# Side-chain choices in a minibinder against a bacterial ABM domain-containing protein

The target is a bacterial ABM domain-containing protein.

Target sequence: MNQPAREQITLVEVLELTAPFEVFTAIIEAAARRLETEGVSTLLGVRFYGRPGDTEVGAVITFANASQVMDHIRMISGWPEFKALLGAAKPIDVRVYGKLGEDAHAWLRTMNVVSKVFENPVAGFVR

Starting binder sequence: SREEEEAYMEFLRRALEQFLRKIRDLVRSGILTPEEGVEAIEFFLRALRGEWERFRREQRRRAQ

Modelled complex:
């Protein structure tokens, strides 16, 4: 198993929408565009999945390592895109893949949405 | 149609009301400052306007 596969952190989330799907989509498109154009380095990627009419959306967020998780949270906490997202949806289920640092665990626990944690990598690769 | 247009406008208006209540709750709980709440509302209003304009373009494209 190569070093990136050993260190990467992935959060797999279910978000309950509290705004129309199309308005939520506009918010997350703006957030993703800002992340990309500003050259943000605190995550490897973020992907959202859903269909018109859905009241729940899937999100997959990947970080290169545990230290990136809290760095990312602190950075986006001041973004109007993220603040609007807090008003338009809420996480209802979070599955954690990889070993988080204590501060990230504490942060996630305050939301009380973590359903599963898989800390120990066993096998795999990342290109 | 005008009926579809009016219904969608009402749908978006209800979404705004719900969003405002959510932001109020986030400010009351201390998750957002009042200033941050205003920033979130301003962003949401822009998203709402963009969605309304998208809907109107689609309605014009499908006009009978």
């Amino acid at each position: 198993m190569n070093q990136p596969a050993r260190e990467q952190i992935t959060l797999v989330e279910v978000l309950e929408l509290t705004a129309p799907f199309e308005v939520f989509t506009a918010i997350i498109e703006a957030a993703a565009r800002r992340l990309e154009t500003e050259g943000v380095s605190t995550l490897l990627g973020v992907r959202f999945y859903g269909r018109p009419g859905d009241t729940e959306v899937g999100a997959v967020i990947t970080f290169a390592n545990a230290s990136q998780v809290m760095d990312h949270i602190r950075m986006i906490s001041g973004w109007p895109e993220f603040k609007a997202l807090l008003g338009a949806a809420k996480p209802i289920d979070v599955r954690v893949y990889g070993k988080l640092g204590e501060d990230a665990h504490a942060w996630l626990r305050t939301m009380n949405v973590v359903s599963k944690v898989f800390e120990n990598p066993v096998a795999g690769f990342v290109r | 149609s005008r009926e579809e247009e009016e219904a969608y406008m009402e749908f978006l208006r209800r979404a705004l009301e719900q969003f405002l209540r959510k932001i109020r709750d986030l400010v009351r709980s201390g998750i957002l400052t009042p200033e941050e709440g205003v920033e979130a509302i301003e962003f949401f209003l822009r998203a709402l306007r963009g969605e309304w304009e998208r809907f109107r373009r689609e309605q014009r494209r499908r006009a009978q």

All structures and changes in binding described here are computed predictions, not laboratory measurements.

## Step 1: Gln18→Asp/Phe43→Trp/Glu51→Asn

With Gln18→Asp/Phe43→Trp/Glu51→Asn in the binder, the modelled interface deteriorates, so the starting design remains the baseline. Originally, binder Gln18 touches target Thr18, and binder Glu51 lies against target Glu22 and Val23. Binder Phe43, on helix 2, sits among target Ile27, Ala30, Pro80, Glu81 and Ala84. Tryptophan may be too bulky there, but the variant cannot be placed reliably, and any of the substitutions could be responsible.

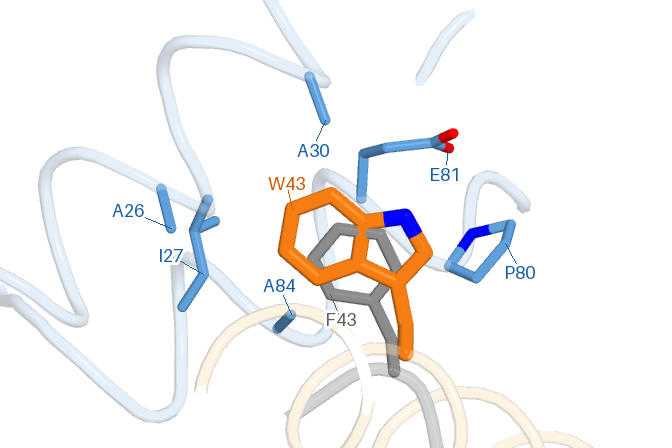
Binder Phe43→Trp, with the old side chain gray, the new one orange, and target Ile27, Ala30, Pro80 and their neighbours blue. In every panel, a dashed line is a polar contact in that particular model; some don't hold up in repeat predictions, and the text doesn't count them.

## Step 2: Glu36→Asp

Glu36→Asp improves the modelled interface greatly and enters the baseline. Both acids, on binder helix 2, rest against target Lys83 and form a salt bridge with it. The contacts therefore do not explain the gain, although aspartate, one methylene shorter, might hold the charge pair with less flexibility.

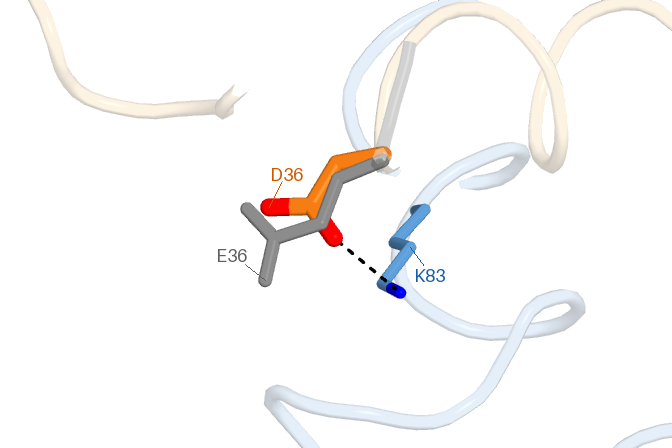
Binder Glu36→Asp beside target Lys83.

## Step 3: Lys22→Gln

Lys22→Gln leaves the modelled interface about the same and is not kept. Lysine, on binder helix 1, touches target Gly87 and hydrogen-bonds to the backbone of target Leu86 and Ala89. Glutamine retains the Gly87 and Leu86 interactions but exchanges the Ala89 bond for packing and a hydrogen bond with target Thr18, apparently an even trade.

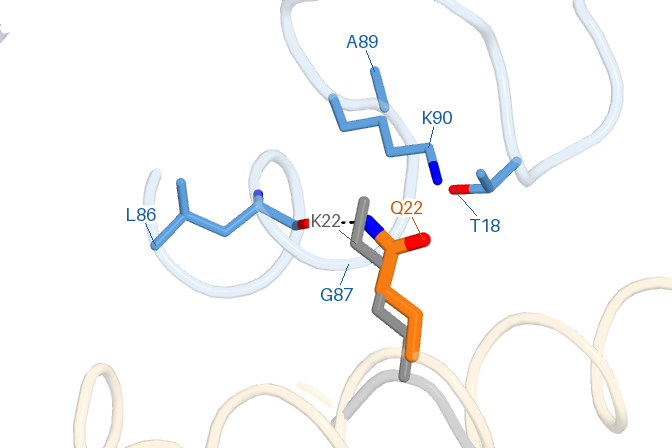
Binder Lys22→Gln with target Thr18, Leu86, Gly87 and Ala89.

## Step 4: Lys22→Ser

After Lys22→Ser, the modelled interface is essentially unchanged, and the baseline keeps lysine. The small serine still touches target Gly87 but makes none of lysine's backbone hydrogen bonds. Those bonds may bring little net benefit, since they require immobilising a long, flexible side chain.

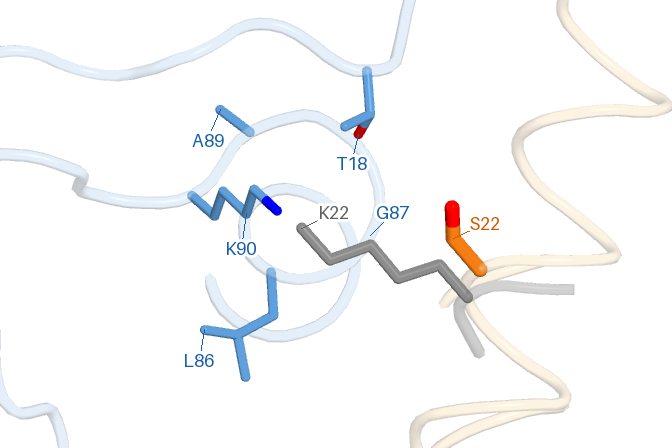
Binder Lys22→Ser near target Thr18, Leu86, Gly87 and Ala89.

## Step 5: Phe19→Asp

Phe19→Asp makes the modelled interface deteriorate sharply and is discarded. The phenylalanine on binder helix 1 lies over target Ala84 and Gly87, whose small size lets a ring approach the helix closely. The aspartate variant has no dependable predicted arrangement. Plausibly, it both removes nonpolar packing and puts a charge where shedding water is costly.

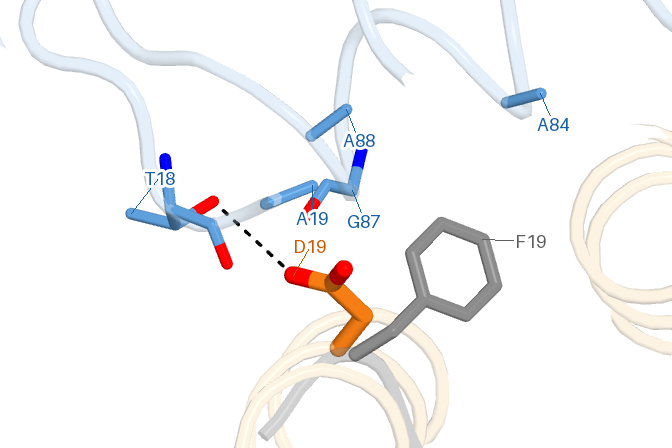
Binder Phe19→Asp facing target Ala84, Gly87 and Ala88.

## Step 6: Phe19→Val/Glu39→Val/Phe43→Ser

Under Phe19→Val/Glu39→Val/Phe43→Ser, the modelled interface deteriorates severely, and the baseline stands. The binder gives up both rings that contact target Ala84, along with the acid at position 39 that pairs with target Lys83. Its placement becomes uncertain, and the effects of these losses cannot be separated here.

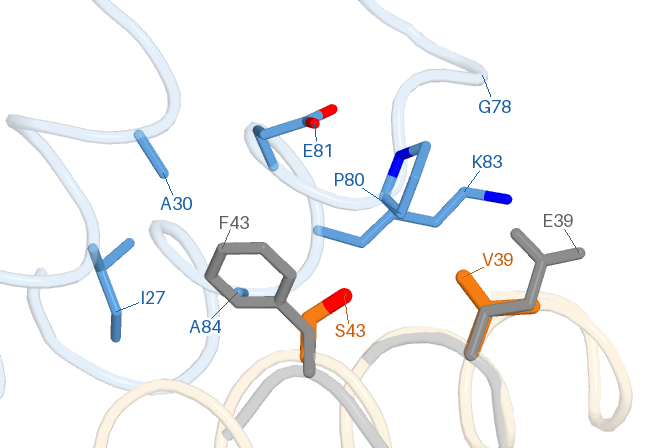
Binder Phe43→Ser/Glu39→Val with target Ile27, Pro80, Lys83 and Ala84.

## Step 7: Phe11→Met/Ala15→Phe/Ala40→Tyr

Phe11→Met/Ala15→Phe/Ala40→Tyr brings a large deterioration in the modelled interface and is set aside. In the baseline, binder Phe11 and Ala15 meet target Pro20, while binder Ala40 meets target Lys83. Aromatic rings in place of closely packed alanines could push the proteins apart, but there is no trustworthy model of the complex to confirm this.

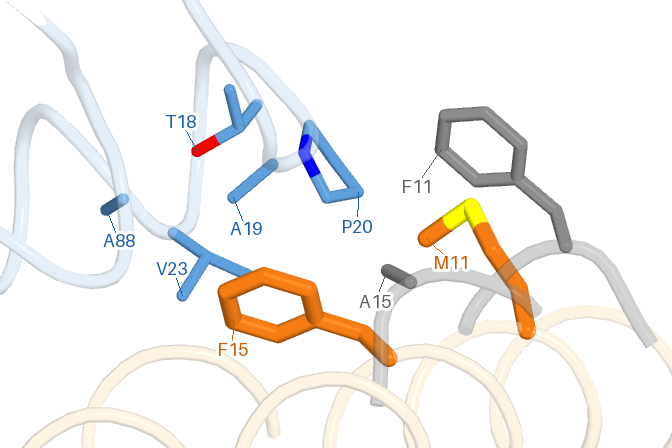
Binder Ala15→Phe/Phe11→Met around target Ala19, Pro20 and Val23.

## Step 8: Lys22→Asn

With Lys22→Asn, the modelled interface improves markedly, giving a new baseline. Asparagine stays against target Gly87 and replaces lysine's bonds to target Leu86 and Ala89 with hydrogen bonds to target Thr18 and the Gly87 backbone. Glutamine also reaches Thr18, without benefit, so that bond alone seems insufficient. The shorter amide probably fits better between Thr18 and Gly87.

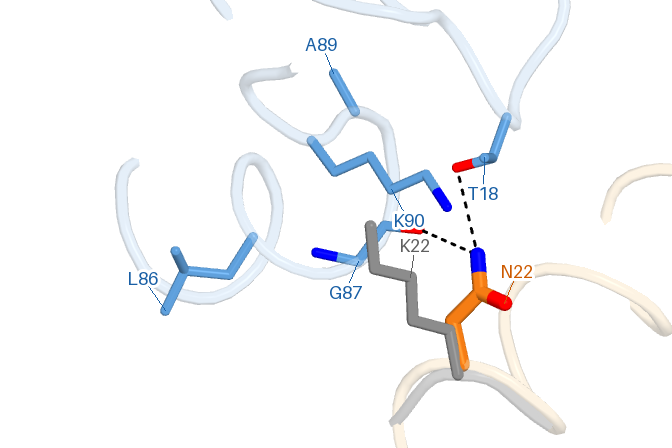
Binder Lys22→Asn alongside target Thr18, Leu86, Gly87 and Ala89.

## Step 9: Gln18→Asp/Phe19→Ser/Phe43→Trp

Gln18→Asp/Phe19→Ser/Phe43→Trp causes the modelled interface to deteriorate greatly, so the baseline is retained. Binder Gln18 only grazes target Thr18 beforehand, whereas both phenylalanines pack around target Ala84. The variant finds no convincing position on the target. Losing binder Phe19 is a reasonable suspect given step 5, but the other two substitutions also appear in the unfavourable step 1.

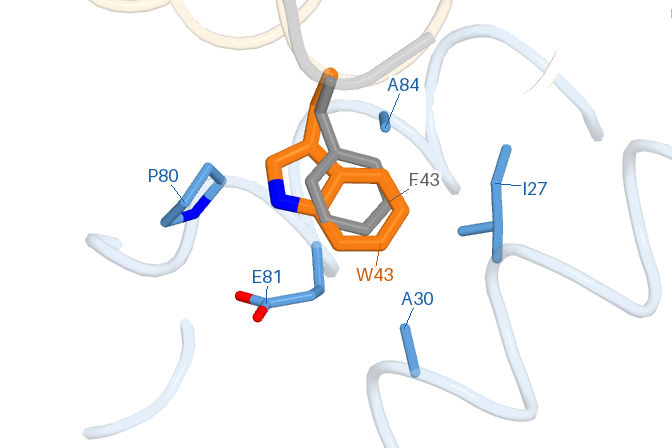
Binder Phe43→Trp among target Ile27, Ala30, Pro80, Glu81 and Ala84.

## Step 10: Phe44→Tyr

Phe44→Tyr makes no appreciable difference to the modelled interface and is not adopted. Either ring on binder helix 2 contacts target Ala19, Val23 and Ile27. This nonpolar patch seems to accommodate the added hydroxyl without rewarding it.

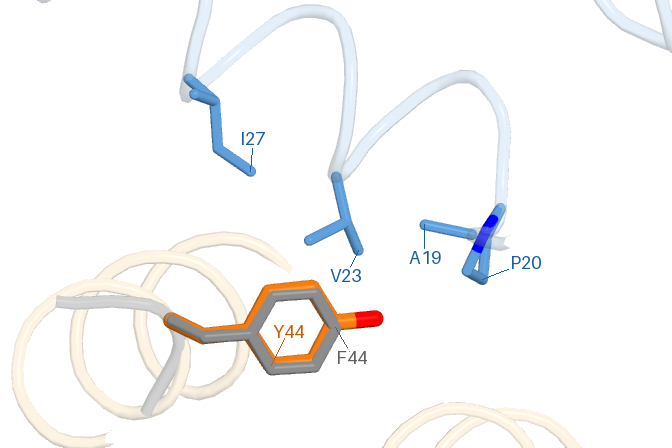
Binder Phe44→Tyr against target Ala19, Val23 and Ile27.

## Step 11: Leu32→Phe

With Leu32→Phe, the modelled interface holds roughly steady, and leucine stays. From the binder's connecting loop, leucine just brushes target Lys83 and Leu86, while phenylalanine packs against both. Fuller contact at this apparently peripheral site does not translate into better predicted binding.

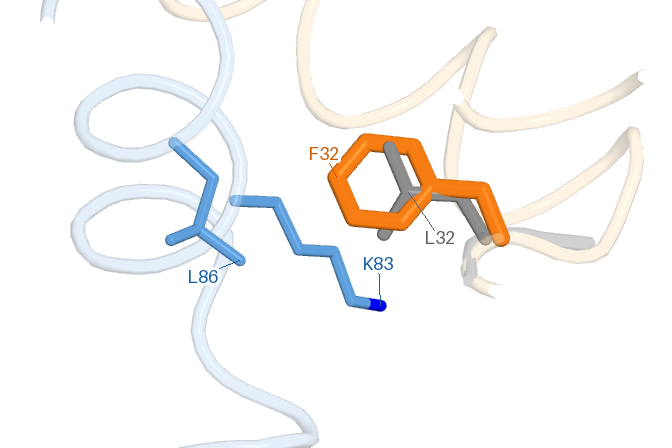
Binder Leu32→Phe next to target Lys83 and Leu86.

## Step 12: Phe19→Val

Phe19→Val alone makes the modelled interface deteriorate steeply and is dropped. Valine loses the ring's packing on target Ala84 and Gly87, only skimming target Ala19, Val23 and Gly87. Binder Leu32 settles against target Lys83, but binder Asn22 loses its hydrogen bond to target Thr18. Nonpolar character thus seems insufficient at binder position 19, where the ring's reach may also steady neighbouring interactions.

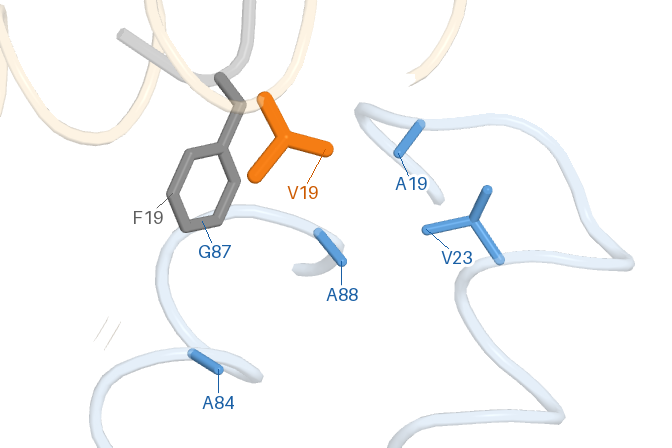
Binder Phe19→Val with target Ala19, Val23, Ala84 and Gly87.

## Step 13: Tyr8→Ala/Phe43→Val/Glu51→Asp

Following Tyr8→Ala/Phe43→Val/Glu51→Asp, the modelled interface deteriorates heavily, and none of the three is kept. Binder position 8 loses its faint contact with target Glu22. Binder Val43 still meets target Pro80, Glu81 and Ala84 but no longer reaches Ile27. Binder Asp51 leaves target Glu22 and Val23, only to approach another acid, target Glu29.

Binder Phe44 also loses target Ala19 and Ile27, although binder Asn22, Leu32 and Glu39 gain contacts. Uncovering the nonpolar patch may outweigh those gains, but no single substitution can be blamed.

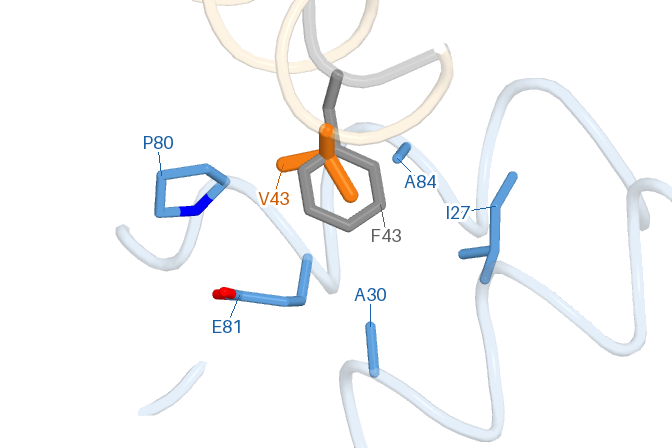
Binder Phe43→Val amid target Ile27, Pro80, Glu81 and Ala84.

## Step 14: Asn22→Leu

Asn22→Leu produces a major deterioration of the modelled interface, so asparagine remains. Leucine is similar in size, but its side chain cannot hydrogen-bond to target Thr18 or Gly87, and the binder is no longer placed with confidence. Since lysine, glutamine and serine are all tolerated, the site appears to need a polar group.

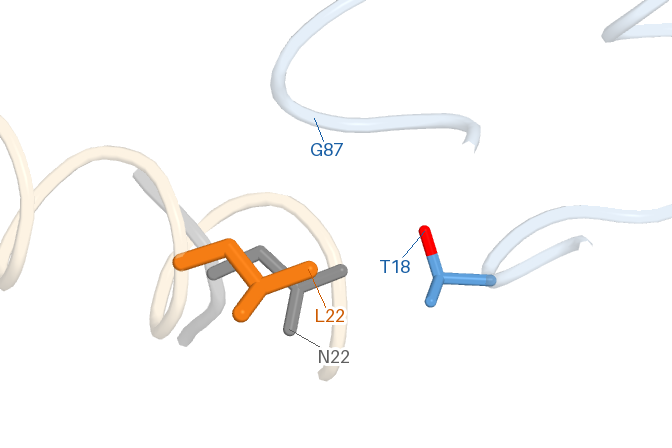
Binder Asn22→Leu beside target Thr18 and Gly87.

## Step 15: Glu39→Thr/Ala47→Val/Glu51→Leu

With Glu39→Thr/Ala47→Val/Glu51→Leu, the modelled interface improves, and all three join the baseline. Along binder helix 2, Thr39 exchanges a salt bridge to target Lys83 for packing on target Pro80 and Lys83. Binder Val47 rests on target Ile27, which alanine scarcely reaches. Binder Leu51 keeps contact with target Glu22 and Val23, adds Ala26, and removes a negative charge beside Glu22.

Elsewhere, binder Tyr8 and Gln18 gain hydrogen bonds to target Glu22 and the Thr18 backbone respectively, and binder Phe11 reaches target Val23. Binder Phe43 loses target Ile27, and binder Phe44 loses target Ala19. Reduced repulsion and added nonpolar packing could explain the gain, but the credit belongs to the set.

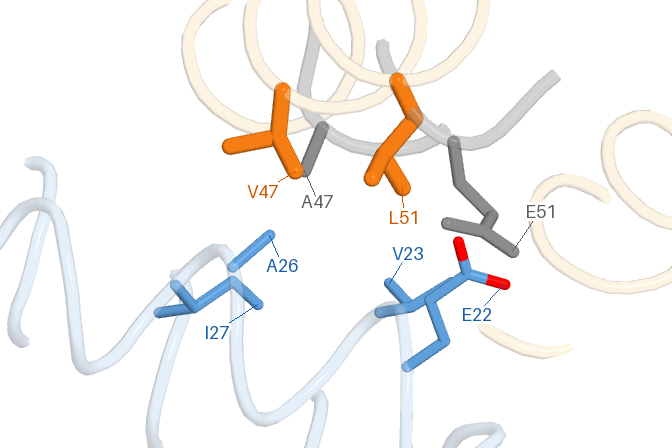
Binder Glu51→Leu/Ala47→Val along target Glu22, Val23, Ala26 and Ile27.

## Step 16: Thr39→Asp

Thr39→Asp leaves the modelled interface much as it is, and the baseline keeps threonine. Aspartate restores the salt bridge to target Lys83 at the expense of packing on Pro80 and Lys83. Meanwhile, binder Ala40 picks up target Ala84, and binder Phe43 picks up target Ala30. The two arrangements appear comparable.

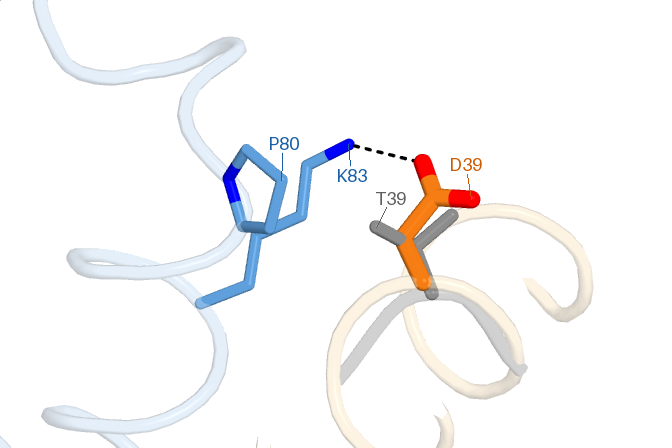
Binder Thr39→Asp near target Pro80 and Lys83.

## What the target wants from a binder

The best design in the series comes from step 15 and carries Lys22→Asn/Glu36→Asp/Glu39→Thr/Ala47→Val/Glu51→Leu. Its interface is confidently predicted and ranks far above that of the start.

Final binder sequence: SREEEEAYMEFLRRALEQFLRNIRDLVRSGILTPEDGVTAIEFFLRVLRGLWERFRREQRRRAQ

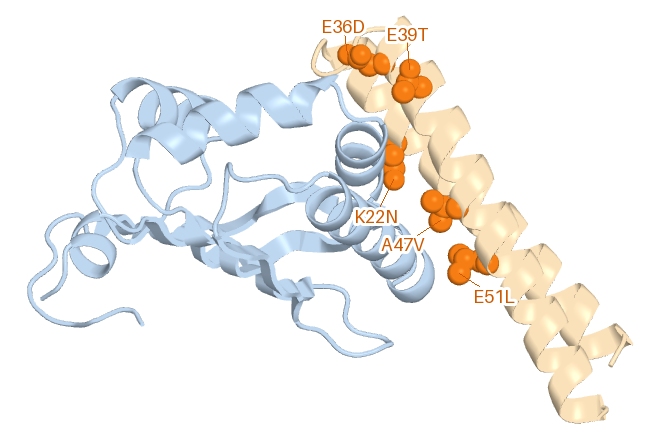
The final complex, with the target pale blue, the binder pale orange, and side chains that differ from the start as orange spheres.

The predictions favour a nonpolar core with short, well-placed polar groups around it. The clearest evidence supports three binder residues: Phe19 over target Ala84 and Gly87, Asn22 between target Thr18 and Gly87, and Asp36 paired with target Lys83.

They also favour nonpolar cover for target Val23, Ala26 and Ile27, supplied by phenylalanine or tyrosine at binder position 44 together with Val47 and Leu51. The latter two are supported only as part of a group, as is keeping binder Phe43 against target Pro80, Glu81 and Ala84. Binder position 39 accepts threonine or aspartate, and position 32 leucine or phenylalanine.

The predictions argue against a small or acidic residue at binder position 19 and against leucine at 22. More tentatively, because the evidence comes from combined substitutions, they disfavour large rings at binder positions 15 and 40, replacing Phe43, and an acid at 51 near the target's own glutamates.